Student: The target is the endolytic peptidoglycan transglycosylase RlpA: MRSPAPPLALLLVGLALAGCASSRSGHECGRASWYGLDGNRTANGEIANSRGMTAAHPSLPFGTKMRVKNMDNGRTVTVRINDRGPFAKGRVVDVTEAAAMRLGFRDAGVARVCLARS

The starting nanobody, numbered sequentially along its chain, is: QVQLQESGGGLVQAGGSLRLSCTTSGRIDDRYTMSWFRQAPGEEREFVGAIRWSDGSTYYADSVKGRFTISRDNAKNTFYLQMNSLKTEDTAVYYCAAAGTTHLSSNRYEYDYWGQGTQVTVSS

Folding the sequences together gives this model.
């Protein structure tokens, strides 16, 4: 007579393979866009200023400083999180128009970026 | 996921008025900014105006400011473009769009969801 069913430990293997660890220096990479319509309040209560070095992030604490690297040209800026969003799949940050100009993607409208805490 | 449907396009004489509607099939909440864009033949898609869903704040392109008004109806998941004093250069396909963001934006690449468009033709 053969033993009862195989151990349930086999089911754990399928879940563990999802681990592309996100721990590589805390980098978060994805698409960025920009916004520049001044005068409205940001999520932290500031008045939006397209000439500042600030950004929207879906969850990072307000005041967090992030280095943003445009992966297409290697340019970087440091921005302070003062707003929320984007909430779309594959997007990681929206920056001010001034930050997009320094990053070299203002005219293209989007860029592939990686984020790191500064 | 948000699906968008424009309606209300058509032919109108210069100086006339037209109201476009954009009805959403997904839930729109305070995290969304909604907009109108337009595209004339051979041109790039051009920003017309936007509304922040949370507080109803609006922003308009200079070419339409004072003539066009955006409004919303939260109960119907619908927002509108009222177009007054129409000019022949307003002739275009009009698109509504939605972005998952709490800020107003004229950058079309922030908008992740788009309607199929409705034609507006302004005759002289």
């Amino acid at each position: 007579m053969r033993s009862p069913a195989p151990p349930l430990a086999l089911l754990l293997v399928g879940l563990a393979l999802a681990g592309c660890a996100s721990s590589r220096s805390g980098h978060e990479c994805g698409r960025a866009s920009w916004y520049g319509l001044d005068g409205n309040r940001t999520a932290n209560g500031e008045i939006a200023n397209s000439r500042g070095m600030t950004a929207a992030h879906p969850s990072l604490p307000f005041g967090t400083k992030m280095r943003v690297k445009n992966m297409d040209n290697g340019r970087t800026v440091t921005v302070r999180i003062n707003d929320r969003g984007p909430f779309a799949k594959g997007r990681v940050v929206d920056v001010t128009e001034a930050a997009a100009m320094r990053l070299g993607f203002r005219d293209a409208g989007v860029a592939r970026v990686c984020l790191a805490r500064s | 996921q948000v699906q968008l449907q424009e309606s209300g396009g058509g032919l109108v004489q210069a100086g006339g008025s037209l109201r476009l509607s954009c009805t959403t099939s997904g839930r729109i909440d305070d995290r969304y900014t909604m907009s109108w864009f337009r595209q004339a033949p051979g041109e790039e898609r051009e920003f017309v105006g936007a509304i922040r869903w949370s507080d109803g704040s609006t922003y308009y392109a200079d070419s339409v400011k004072g003539r066009f008004t955006i409004s919303r109806d939260n109960a119907k998941n619908t927002f509108y473009l009222q177009m007054n004093s129409l000019k022949t250069e307003d002739t275009a396909v009009y698109y509504c769009a939605a972005a998952g963001t709490t800020h107003l934006s004229s950058n079309r690449y922030e908008y992740d969801y788009w309607g199929q468009g409705t034609q507006v033709t302004v005759s002289s």

Tutor: All structures and binding effects here come from computed models of the complex, not from measurements.

Student: The first candidate carries L104F in CDR3, where the binder's Leu104 rests on target Leu37. Which word fits its predicted binding, stronger or weaker?

Tutor: Stronger. Phe104 keeps that contact and also reaches target Asn40, probably because the ring covers more surface. This candidate becomes the template for further substitutions.

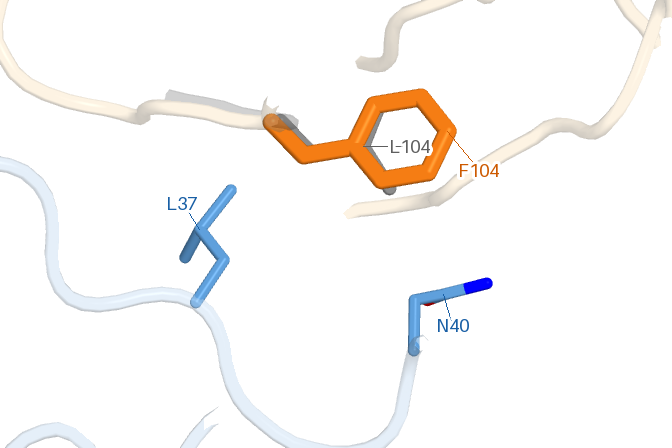
L104F is shown with the old side chain in gray, the new one in orange, and target Leu37 and Asn40 in blue. Only one of the repeated predictions is pictured each time, with dashes for its possible hydrogen bonds; some don't hold up in repeat predictions, and the text doesn't count them.

Student: Binder Gly100 shares a backbone hydrogen bond with target Phe87, and binder Tyr109 lies across target Ala108, Gly109 and Val110. Weaker or stronger with G100P and Y109N?

Tutor: Weaker, as modelled. Pro100 keeps the bond and adds packing on target Phe87 and Ala88. Asn109 hydrogen-bonds to target Arg91 and Ala108 but packs only against Gly109. Losing the broad ring may be the cost, though proline could contribute.

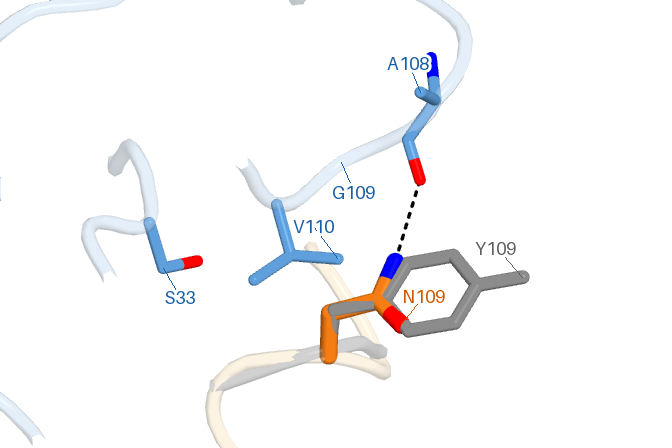
Y109N appears beside target Ala108, Gly109 and Val110.

Student: Binder His103 touches target Tyr35 and hydrogen-bonds to Asp94. Binder Asn107 rests on target Trp34 and bonds to the backbones of Trp34 and Gly109. Are H103Y and N107M together a help, a hindrance, or neither?

Tutor: A predicted hindrance. Tyr103 retains the histidine's contacts and adds target Ala56 and Asp83, but Met107 loses the hydrogen bonds, and binder Phe104 loses its packing. Methionine's lack of an amide is a plausible cause.

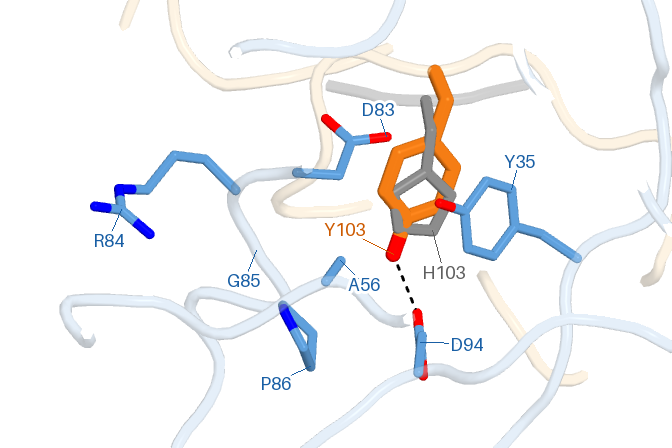
H103Y sits among target Tyr35, Ala56, Asp83 and Asp94.

Student: In CDR2, binder Arg52 only grazes target Asn40 and Arg41, while binder Asn107 holds the target's backbone. Does R52G with N107S reduce binding?

Tutor: Yes, the predicted drop is large. Gly52 has no lasting contact, and Ser107 touches target Trp34 without the hydrogen bonds. Serine may be too short to make them, but either substitution could be responsible.

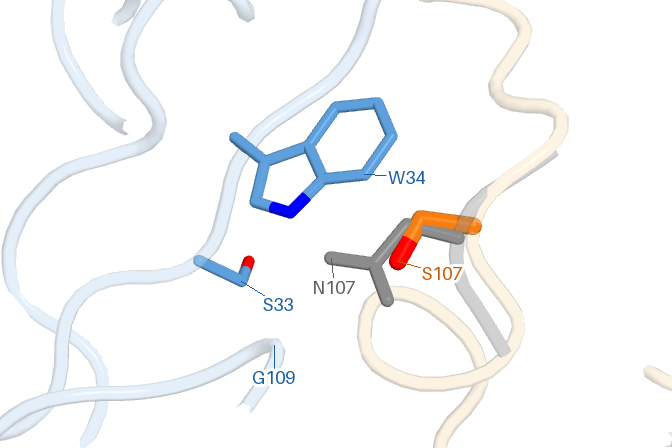
N107S is shown near target Ser33, Trp34 and Gly109.

Student: Binder Thr102 brushes target Arg84 and Phe87, and binder Ser106 leans on target Leu37. Pick the word for binding with T102N and S106R: stronger or weaker?

Tutor: Weaker, by prediction. Asn102 finds no stable partner, and Arg106 still meets target Leu37. The contacts explain little, although a long, charged side chain may suit that hydrophobic spot poorly.

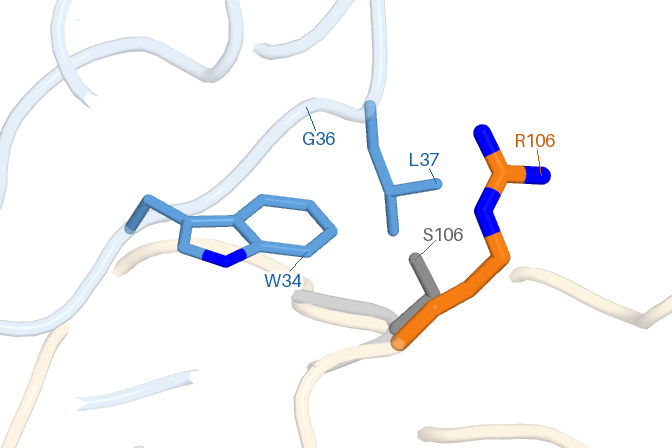
S106R lies beside target Trp34, Gly36 and Leu37.

Student: Binder Phe104 covers target Leu37 and Asn40, and binder Asn107 bonds to target Trp34 and Gly109. Weaker or stronger with F104R and N107S?

Tutor: Far weaker in the prediction, which cannot place the binder reliably, so new contacts are unknown. Giving up the ring and the amide together presumably removes too much support.

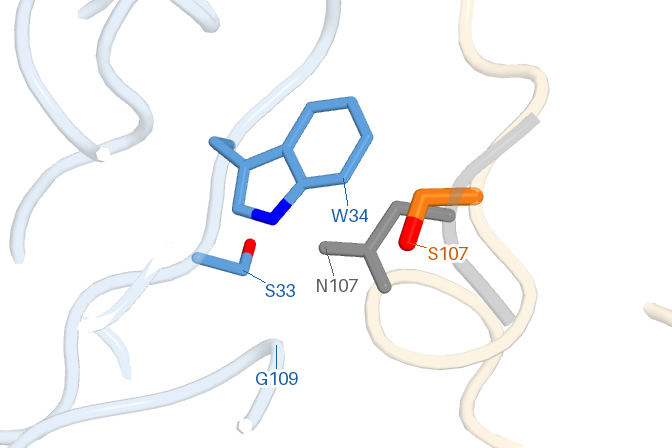
N107S is shown near target Trp34 and Gly109, with the candidate laid onto the template's pose.

Student: The binder's Tyr59, in CDR2, also touches target Leu37. What is your verdict on Y59W: a help, a hindrance, or neither?

Tutor: A hindrance to modelled binding. Trp59 keeps that contact and extends to target Asp38 and Gly39. The contacts don't explain the decline, and they show that touching more residues need not mean a better fit.

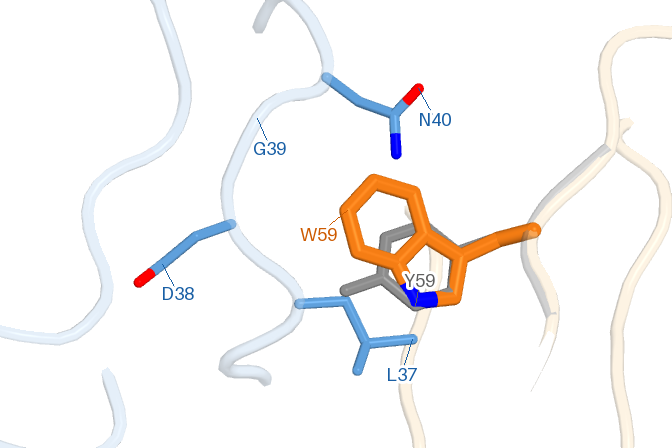
Y59W appears with target Leu37, Asp38 and Gly39, with the old binder laid onto the new pose.

Student: Binder Gly100 offers target Phe87 only a backbone bond, and binder Thr102 skims target Arg84 and Phe87. Does G100E with T102N reduce binding?

Tutor: No, it increases predicted binding, and this becomes the template. Glu100 keeps the bond and lies against target Phe87 and Ala88, and Asn102 also meets Phe87. Binder Tyr109 gains a backbone bond to target Arg91, while binder Glu110 leaves target Ser33 and Trp34. Fuller coverage of the target's Phe87 loop may explain the pair's gain.

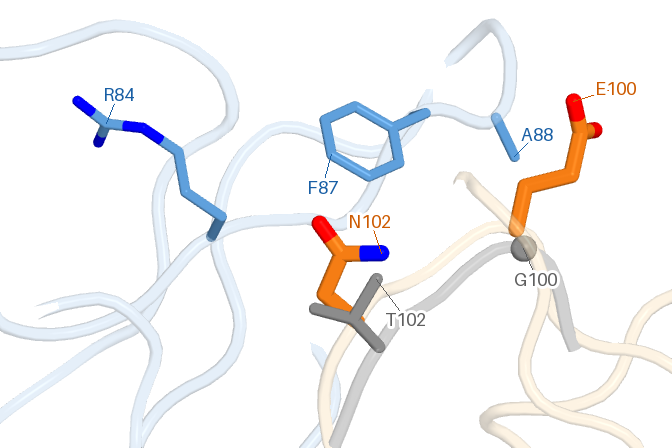
G100E and T102N are shown with target Arg84, Phe87 and Ala88.

Student: Binder Phe104 sits on target Leu37 and Asn40, and binder Ser105 hardly reaches target Trp34, Tyr35 and Leu37. Which word suits F104W with S105F, stronger or weaker?

Tutor: Much weaker, as computed. Trp104 keeps the same partners and Phe105 settles against target Tyr35, so lost contacts don't account for it. Enlarging two neighbouring side chains might strain the loop.

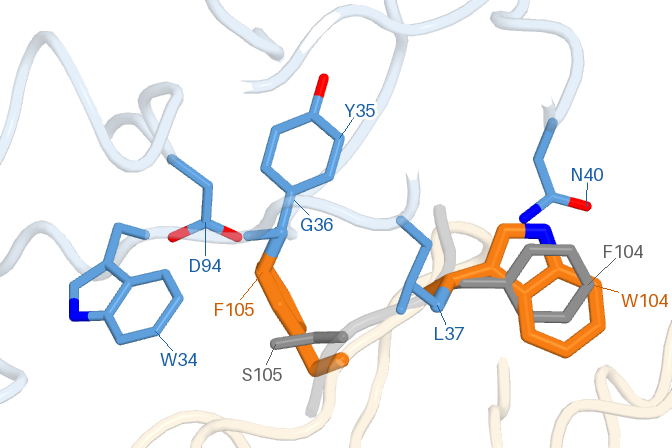
F104W and S105F appear among target Tyr35, Leu37 and Asn40.

Student: Binder Thr101 lightly touches the target's Arg84 to Phe87 stretch and Asp94. Binder Glu110 sits near that same aspartate, negative beside negative. Weaker or stronger with T101R and E110V?

Tutor: Predicted binding is far weaker. Arg101 forms salt bridges with target Asp83 and Asp94, and Val110 makes a backbone bond to target Arg91. However, target Phe87 loses its bond to binder Glu100 and its contact with binder Arg31. Accommodating the new arginine may pull the binder off that loop.

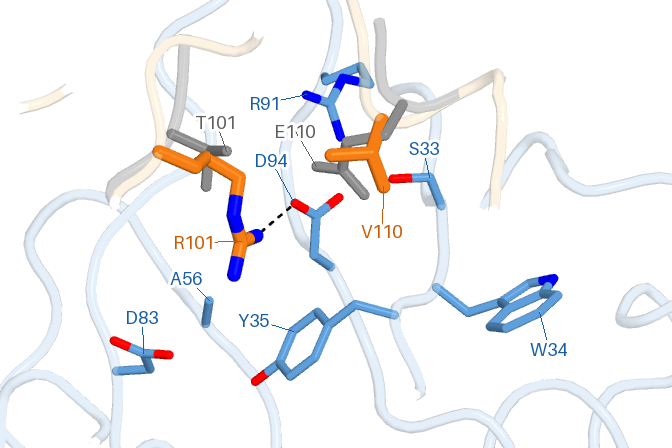
T101R and E110V are shown with target Tyr35, Asp83, Arg91 and Asp94.

Student: Binder Arg52 just brushes target Asn40 and Arg41, and binder Glu110 still lies near target Asp94. Would you call R52L with E110R a help, a hindrance, or neither?

Tutor: A major hindrance, in the model. Arg110 forms a salt bridge with target Asp94 but approaches the target's positive Arg91, and Leu52 makes no persistent contact. The new repulsion, the loss of binder Arg52, or both could be to blame.

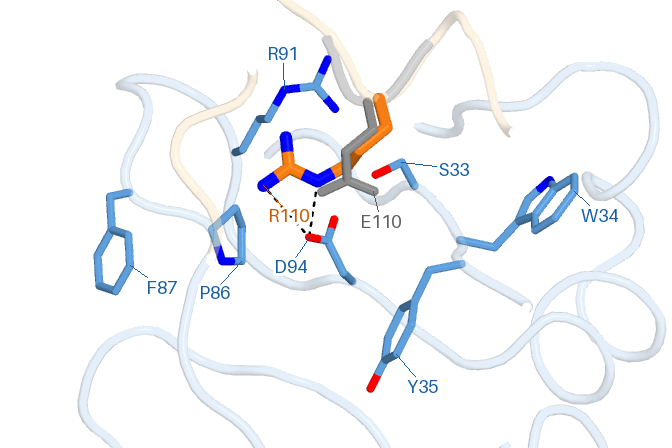
E110R sits among target Ser33, Pro86, Arg91 and Asp94.

Student: Binder Glu100 contacts target Phe87 and Ala88, and binder His103 contacts target Tyr35 and Asp94. Does E100Y with H103Y reduce binding?

Tutor: No, predicted binding roughly holds, and the template stays. Both tyrosines preserve the earlier packing and hydrogen bonds, which probably explains the tolerance. Tyr103 also reaches target Ala56 and Gly85, without evident benefit.

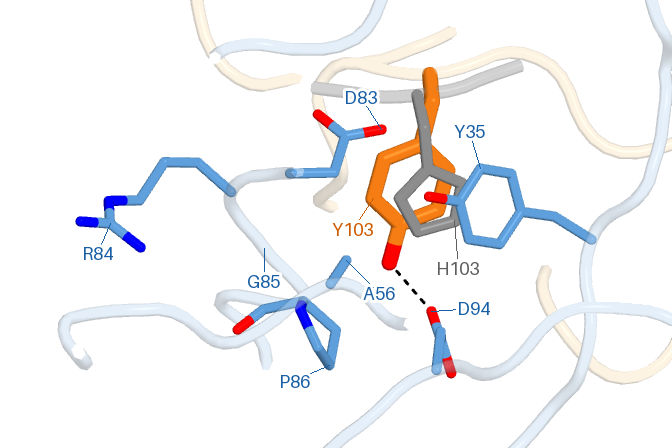
H103Y is shown with target Tyr35, Ala56, Gly85 and Asp94.

Student: Binder Arg108 has no regular partner on the target, and binder Glu110 remains near the like charge of target Asp94. Choose the word for R108T with E110A: stronger or weaker?

Tutor: Stronger, by prediction, making this the template. Thr108 also lacks a partner, and Ala110 only grazes target Ser33, Trp34 and Arg91. Binder Asn102 trades target Phe87 for hydrogen bonds to Asp83 and the Arg84 backbone. Relief of charge repulsion is a likely reason, though neither substitution is tested alone.

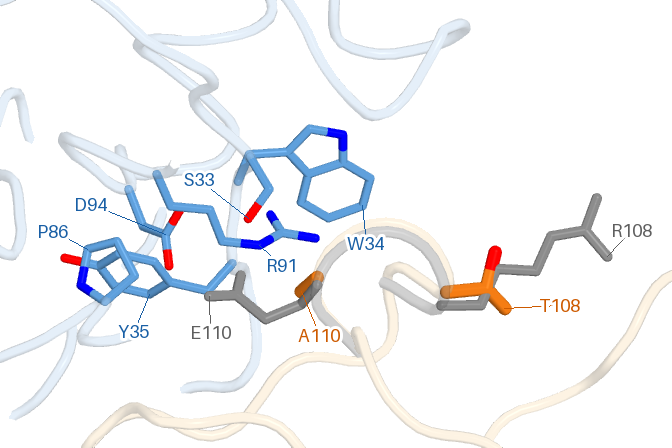
E110A and R108T appear with target Ser33, Trp34, Arg91 and Asp94.

Student: Binder Asp112 forms salt bridges with the target's Arg31 and Arg91. Weaker or stronger with D112Q?

Tutor: Weaker, as modelled. Gln112 touches target Ala88, but the salt bridges are gone. A neutral amide apparently cannot replace a negative charge beside those arginines.

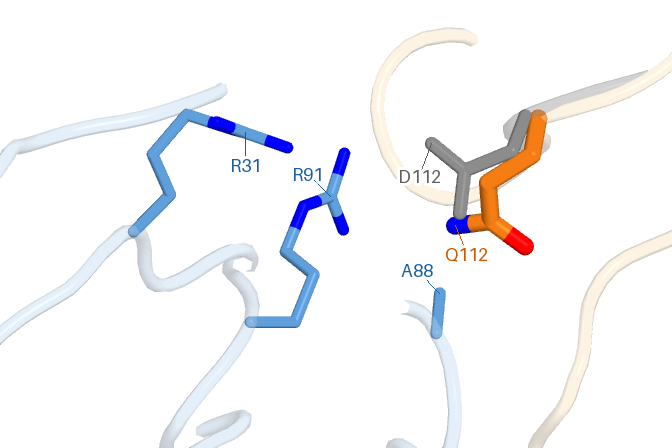
D112Q is shown near target Arg31, Ala88 and Arg91.

Student: Binder Glu100 rests on target Phe87 and Ala88, while binder Asn107 touches and bonds to target Trp34 and Gly109. Your verdict on E100Y with N107L: a help, a hindrance, or neither?

Tutor: A large predicted hindrance. Tyr100 keeps the glutamate's contacts, but Leu107 retains only packing on target Trp34, and binder Asn102 lets go of target Asp83. Since E100Y is tolerated in an earlier pairing, suspicion falls on leucine, whose side chain cannot hydrogen-bond.

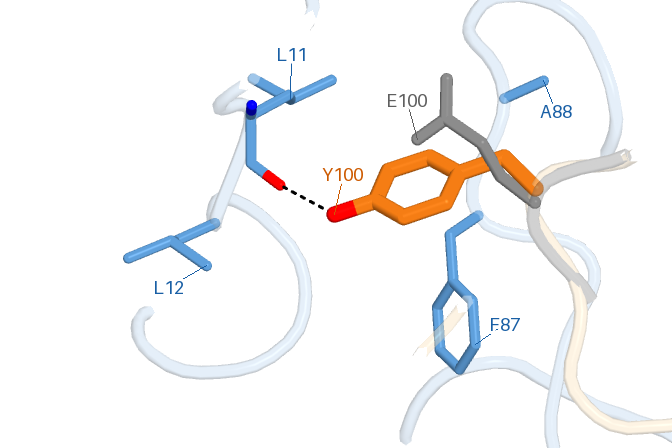
E100Y appears beside target Phe87 and Ala88, with the old binder laid onto the new pose.

Student: In this template, binder Arg52 hydrogen-bonds to the backbone of target Arg41. Does R52V reduce binding?

Tutor: Yes, computed binding falls sharply. Val52 has no stable contact, binder Tyr59 moves from target Leu37 to Asn40, and binder Asn102 loses target Asp83. Arginine's long, polar reach seems to help position the wider interface.

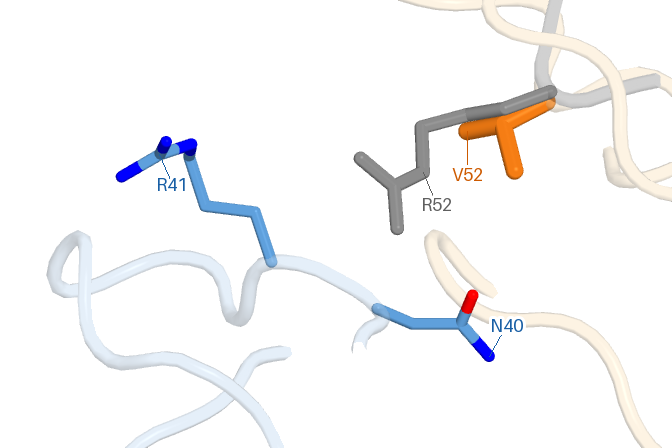
R52V is shown with target Asn40 and Arg41.

Student: Binder Ser105 now bonds to the backbone of target Trp34 and touches Tyr35. Binder Tyr109 covers target Ala108 through Val110 and makes a backbone bond to Arg91. Which word fits S105Y with Y109F, stronger or weaker?

Tutor: Far weaker, in the prediction. Tyr105 packs against target Trp34 and Tyr35 and bonds to Asp94 instead. Phe109 keeps its packing without the bond, and binder Asn102 loses its bonds to target Asp83 and Arg84. Bulk at 105 may displace the loop, which would also fit the S105F candidate, but neither case isolates it.

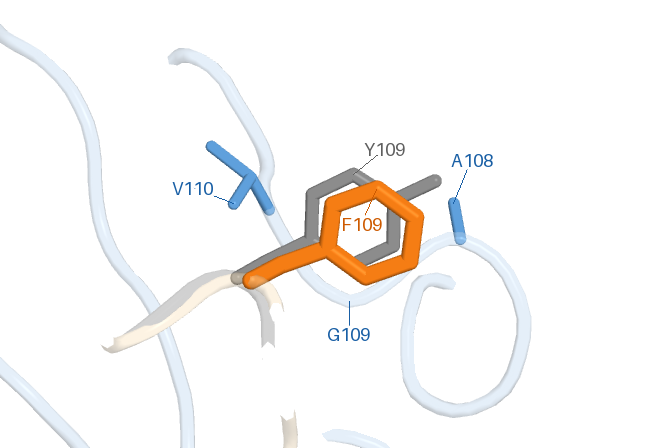
Y109F lies beside target Ala108, Gly109 and Val110.

Student: Which candidate is best overall?

Tutor: The one carrying G100E, T102N, L104F, R108T and E110A. It is predicted to bind far better than the start, with a confidently modelled interface: QVQLQESGGGLVQAGGSLRLSCTTSGRIDDRYTMSWFRQAPGEEREFVGAIRWSDGSTYYADSVKGRFTISRDNAKNTFYLQMNSLKTEDTAVYYCAAAETNHFSSNTYAYDYWGQGTQVTVSS

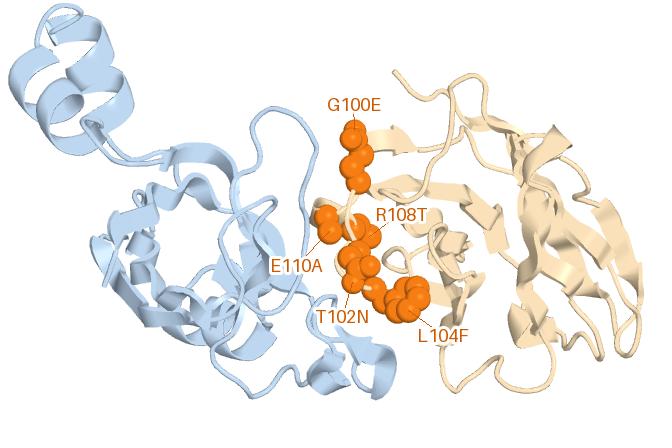
The final complex shows the target in pale blue and the binder in pale orange, with substituted side chains as orange spheres.

Student: What does this target want from a binder?

Tutor: The predictions favor a CDR3 that combines packing with hydrogen bonds to the target's backbone. For packing, they favor the binder's aromatic Phe104 on target Leu37 and Asn40, and its Tyr109 across target Ala108 through Val110. Binder Glu100 covers target Phe87, and binder His103 meets target Tyr35 and Asp94, with tyrosines tolerated at those two positions together.

For polar contacts, they favor binder Arg52 reaching the backbone of target Arg41, and the binder's acidic Asp112 facing target Arg31 and Arg91, each supported by a single substitution. Paired substitutions point to the binder's Asn107 bonding to target Trp34 and Gly109, and its Asn102 bonding to target Asp83 and Arg84. They also suggest keeping small serines at binder positions 105 and 106 and a small, neutral residue at 110.

The predictions argue against shortening binder Arg52, neutralizing Asp112 or enlarging Tyr59 to tryptophan. Less directly, they warn against replacing binder Asn107 or crowding CDR3 with arginines and extra rings, since new contacts, even salt bridges, may not repay the ones they disturb.